# Fitting a minibinder to a pentatricopeptide repeat protein

A tryptophan, with its broad indole ring, stands out on the largely helical, hydrophobic site considered here. The target is a pentatricopeptide repeat-containing protein from the Andropogoneae grasses, and the binder is a 68-residue protein with three helices. All structures and binding effects are model predictions, so experiments might show something different.

Target sequence: MRDPLAALLRSGGHPHSAHGVAIKLGCIASTFLCNNLLHAHLSRSVPADARRLFDEMSRRNLVSWSVVISGSARHGVLAEAFALFSHMLHGAGQGSWDRPDSFMLGALVAGCSRARHVDAGVQVHACVAKFGVDEDESVAAALVDMYAKCGWVDSSWRAFTLAPQRSVLSWTSMIACLVNQGVQYA

Starting binder: MSKLEEVRKAIKEELKENGLEGLDLSKIDKKMEKVFEDPDLTDEEKDELINEIMEDFRKLFEEARKKQ

That tryptophan is the target's Trp171, met at the start by the binder's Val7, Phe36, Ile53 and Met54. Binder helix 3 spans the site from target Arg166 to Val179, with helix 1 alongside. Throughout, residues numbered above 68 belong to the target and the others to the binder. Each variant makes one replacement in the best design so far and is compared with it.

## 1. What follows from changing aspartate 47 to asparagine?

The predicted effect is positive, and Asn47 is carried forward. In helix 3, the aspartate's salt bridge with target Arg166 becomes a hydrogen bond from a neutral amide. Binder Val7 also gains contact with Val168 and Asn51 hydrogen-bonds to Thr161, while Glu55 eases away from Trp157. The benefit may come from this wider adjustment.

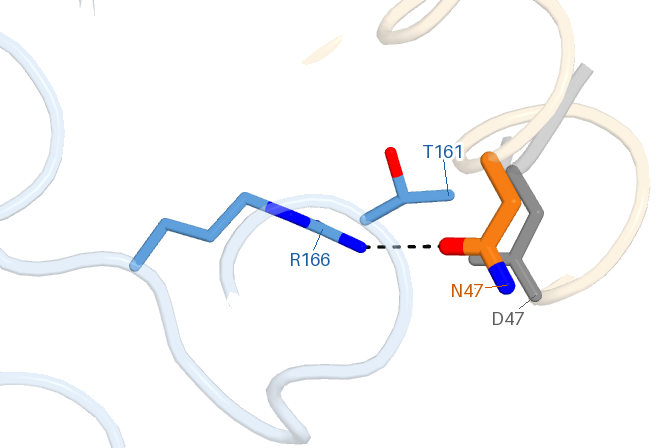
Aspartate 47 (gray) to asparagine (orange), with target Thr161 and Arg166 (blue). Here and below, any dashes link polar atoms that lie close in one sampled model; some don't hold up in repeat predictions, and the text doesn't count them.

## 2. How does glutamate 14 to histidine fare?

This variant is strongly disfavored by the calculation, so Glu14 stays. From helix 1, glutamate lies against target Ile175 and Ala176, whereas histidine keeps only Ala176. Binder Ile50 also loses Trp171. The flexible carbon stem of glutamate may follow this nonpolar surface better than a rigid imidazole ring.

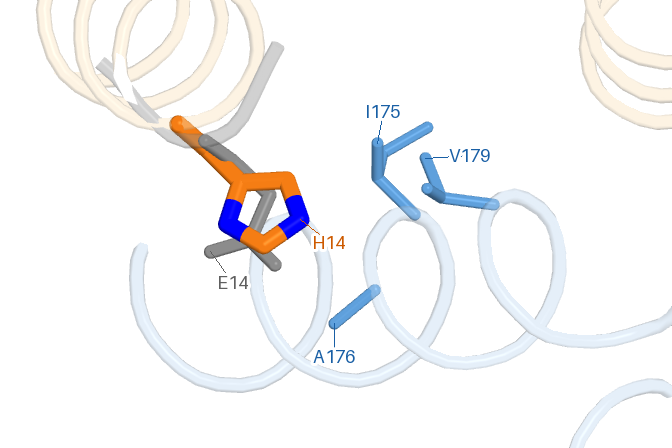
Glutamate 14 to histidine, beside target Ile175, Ala176 and Val179.

## 3. What does leucine 20 to glycine do?

It is expected to reduce affinity greatly and is dropped. Leu20 sits in a loop and covers target Val179, while the glycine variant cannot be placed reliably. Removing the side chain probably sacrifices a hydrophobic contact and loosens the loop.

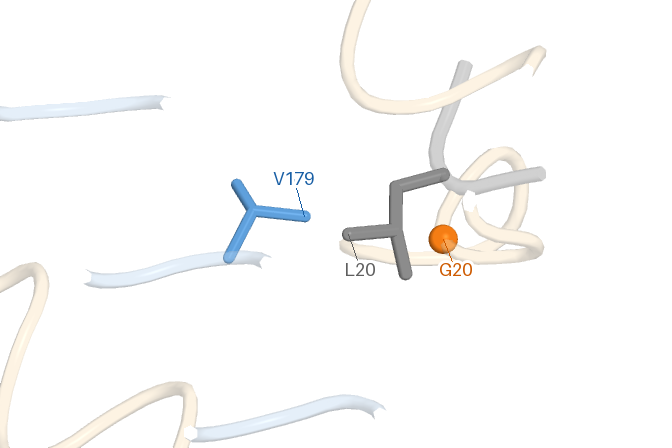
Leucine 20 to glycine, with target Val179.

## 4. What about glutamate 55 to glutamine?

The predicted effect is neutral, and Glu55 remains. This helix 3 glutamate only grazes target Trp157. Glutamine, similar in size but uncharged, rests more fully against the ring, yet the closer contact brings no computed advantage.

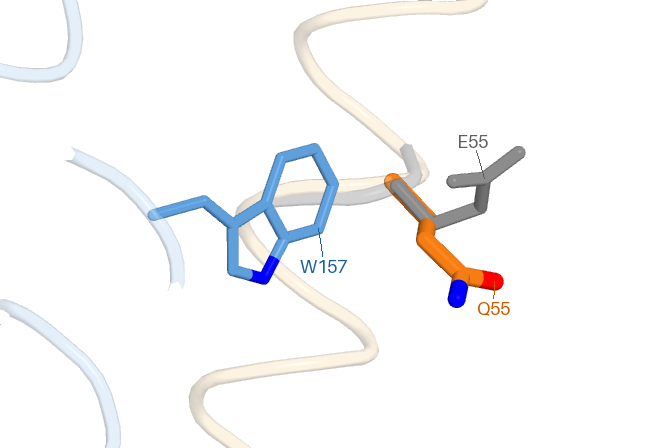
Glutamate 55 to glutamine, next to target Trp157.

## 5. How does valine 7 to isoleucine compare?

Isoleucine is inferior by the score, so valine is kept. Either residue reaches from helix 1 to target Val168 and Trp171, and the variant adds a contact between binder Met54 and Ile175. These contacts do not explain the decline, although the extra carbon might crowd a snug space.

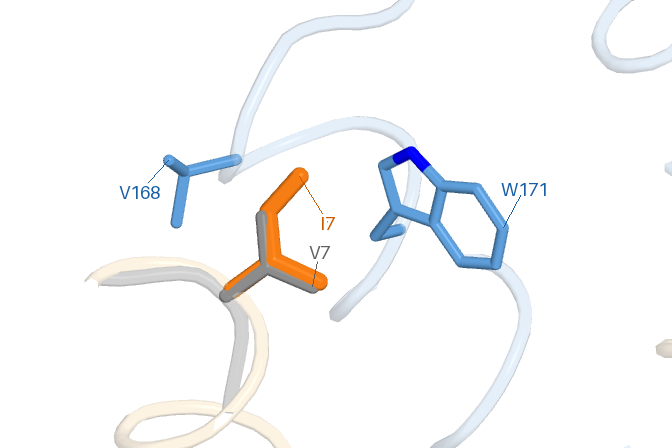
Valine 7 to isoleucine, with target Val168 and Trp171.

## 6. What happens on changing phenylalanine 61 to asparagine?

The variant is predicted to bind far more weakly, and Phe61 stays. Its ring, late in helix 3, lies across target Ile175, Leu178 and Val179. With asparagine there is no dependable modelled arrangement to inspect, but a small polar amide is presumably a poor cover for such a greasy patch.

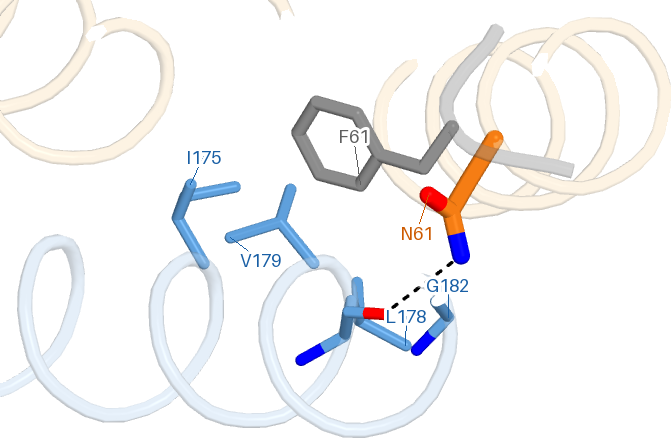
Phenylalanine 61 to asparagine, near target Ile175, Leu178 and Val179.

## 7. What is the effect of asparagine 47 to glutamine?

The predicted effect is strongly negative, leaving Asn47 in place. The longer amide gives up the hydrogen bond to target Arg166, instead leaning on Thr161 and bonding to its backbone. Binder Lys3 loses Ser167, Ile50 loses Trp171, and Asn51 loses its hydrogen bond to Thr161. One added methylene seems to redirect the side chain and unsettle this end of helix 3.

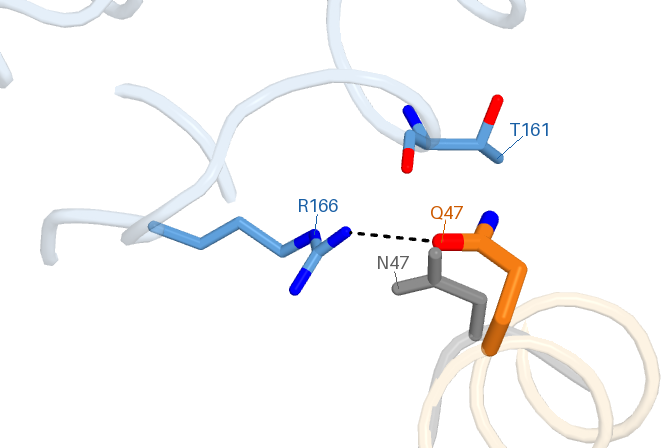
Asparagine 47 to glutamine, with target Thr161 and Arg166.

## 8. Does phenylalanine 36 to alanine matter?

The calculation rates the two about equally, and Phe36 is retained. Alanine gives up the ring's contact from helix 2 to target Trp171, but binder Ile11 now meets that tryptophan and may compensate. Lys3 loses Ser167, and Asn47 loses its hydrogen bond to Arg166, which suggests that neither contact is essential by itself.

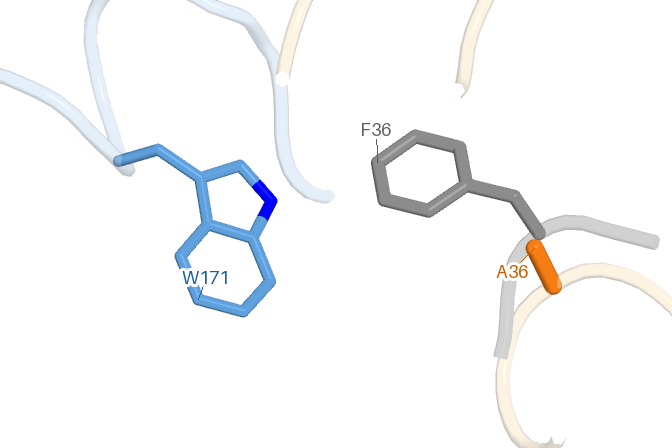
Phenylalanine 36 to alanine, beside target Trp171.

## 9. What comes of methionine 54 to leucine?

This variant is predicted to bind more tightly and becomes the best design so far. From the middle of helix 3, methionine touches target Trp157, Phe160, Trp171, Met174 and Leu178. Leucine keeps all but Trp171, and the hydrogen bond from binder Asn51 to Thr161 disappears. With no contact gained, a plausible reason is that branched, less flexible leucine fills this hydrophobic pocket at a lower cost in lost motion.

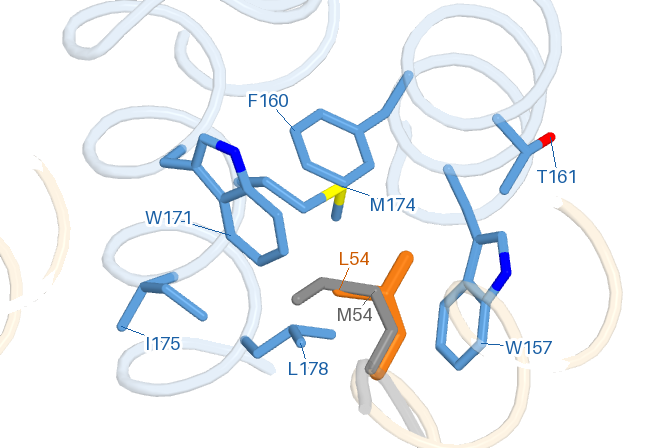
Methionine 54 to leucine, among target Trp157, Phe160, Trp171, Met174 and Leu178.

## 10. How does the design respond to glutamate 6 to lysine?

Predicted binding is essentially unchanged, so Glu6 stays. Both side chains merely brush target Val168 from helix 1, and elsewhere binder Arg65 gains contact with Gly182. The position is probably too peripheral for a charge reversal to count.

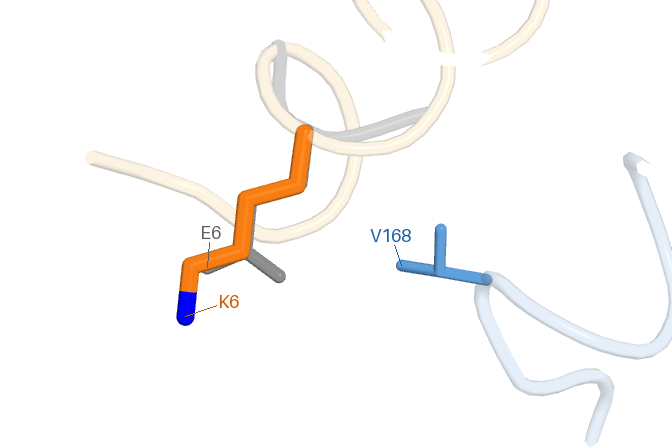
Glutamate 6 to lysine, with target Val168.

## 11. What does phenylalanine 57 to leucine bring?

The replacement is heavily disfavored by the calculation and is set aside. The helix 3 ring rests on target Ile175, whereas leucine scarcely reaches Ile175 or Leu178. Binder Glu6 gains Val168 and Glu14 gains Ile175, but Leu20 loses Val179. Being hydrophobic is apparently not enough at this position.

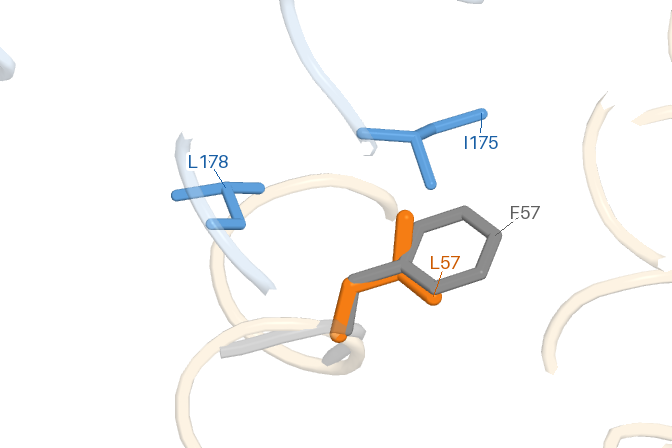
Phenylalanine 57 to leucine, near target Ile175 and Leu178.

## 12. How about phenylalanine 57 to tyrosine?

The two are about level by the score, and Phe57 remains. Tyrosine preserves the contact with target Ile175, while binder Met32 gains Trp171 and Ile50 loses Thr161. The aromatic ring appears to supply the needed size and shape, with the hydroxyl simply tolerated.

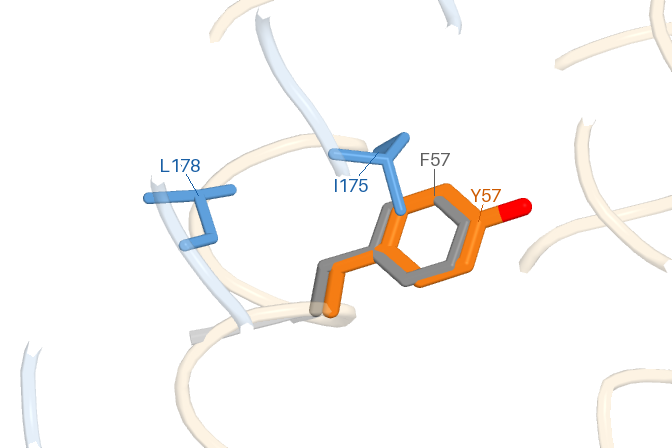
Phenylalanine 57 to tyrosine, near target Ile175 and Leu178.

## 13. What results from arginine 65 to lysine?

No real change in affinity is expected, and Arg65 is kept. Near the end of helix 3, either basic side chain donates a hydrogen bond to the backbone of target Val179, which may make them interchangeable. Binder Asn47 now touches Thr161 and Asn51 hydrogen-bonds to it, without evident benefit.

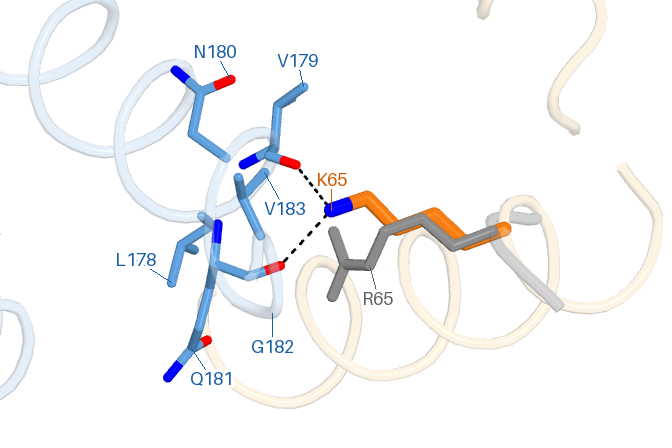
Arginine 65 to lysine, along target Leu178 through Val183.

## 14. Does arginine 58 to asparagine make a difference?

The calculation has no clear preference, so Arg58 stays. Asparagine maintains this helix 3 position's contact with target Trp157 and adds a hydrogen bond to Gln181, while binder Arg65 bonds to the backbone of Leu178. Such bonds may do little more than replace those made with water.

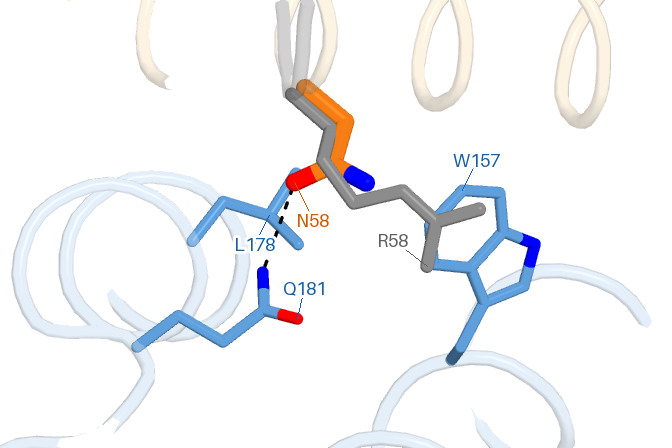
Arginine 58 to asparagine, with target Trp157, Leu178 and Gln181.

## 15. Where does leucine 54 to proline lead?

It is expected to reduce affinity sharply, and Leu54 is retained. Proline keeps target Trp157 but leaves Phe160, Met174 and Leu178. Binder Lys3 loses its salt bridge with Glu137, its hydrogen bond to the Arg166 backbone and its contact with Ser167. Instead, Lys3 and Glu6 meet Val168, and Ala10 meets Thr172. Proline lacks a backbone amide hydrogen, so it likely distorts helix 3 as well as underfilling the pocket.

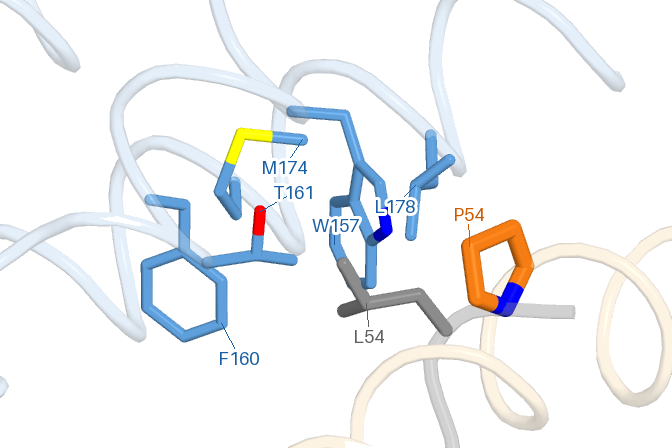
Leucine 54 to proline, among target Trp157, Phe160, Met174 and Leu178.

## 16. How does phenylalanine 57 to valine turn out?

Valine is far inferior by the score and is not adopted. It touches target Ile175, as the ring does, and also Leu178, while binder Glu6 gains Val168 and Ala10 gains Thr172. However, Leu20 loses Val179, Ile50 loses Thr161 and Phe61 loses Ile175. As with leucine here, removing the ring seems to shift how the binder sits.

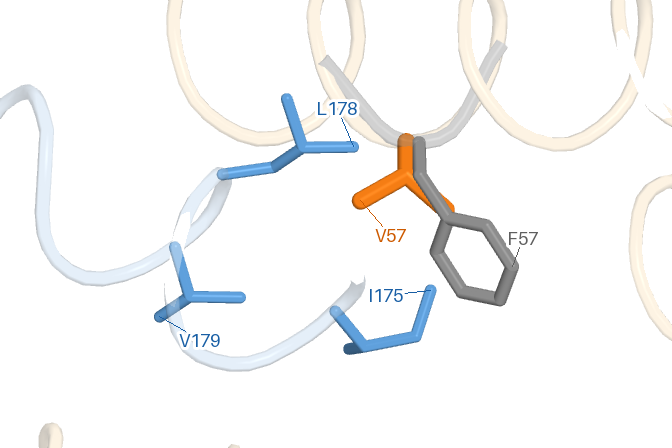
Phenylalanine 57 to valine, with target Ile175, Leu178 and Val179.

## The resulting design and what the target wants

The best design overall combines aspartate 47 to asparagine with methionine 54 to leucine, and it is strongly favored by the calculation over the starting binder.

Final binder: MSKLEEVRKAIKEELKENGLEGLDLSKIDKKMEKVFEDPDLTDEEKNELINEILEDFRKLFEEARKKQ

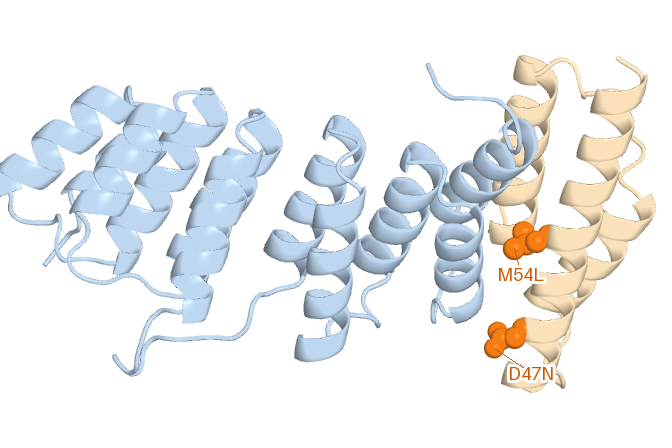
The final complex, with the target pale blue, the binder pale orange, and Asn47 and Leu54 as orange spheres.

The predictions favor a hydrophobic stripe along binder helix 3. In the confidently modelled final interface, Leu54 occupies the pocket of target Trp157, Phe160, Met174 and Leu178. An aromatic ring at 57, phenylalanine or tyrosine, covers Ile175, and Phe61 extends the stripe to Val179. Around it, the calculations prefer leucine at 20, valine at 7 and glutamate at 14 to the alternatives tried. They also prefer the short, neutral asparagine at 47, though it is not among the final interface's steady contacts.

Binder positions 6, 36, 55, 58 and 65 tolerate the replacements tested, and extra hydrogen bonds at the rim bring no predicted gain. The changes to avoid, by these predictions, are proline at 54, smaller aliphatic residues at 57, a small polar residue at 61, glycine at 20, histidine at 14, and added bulk at 7 or length at 47.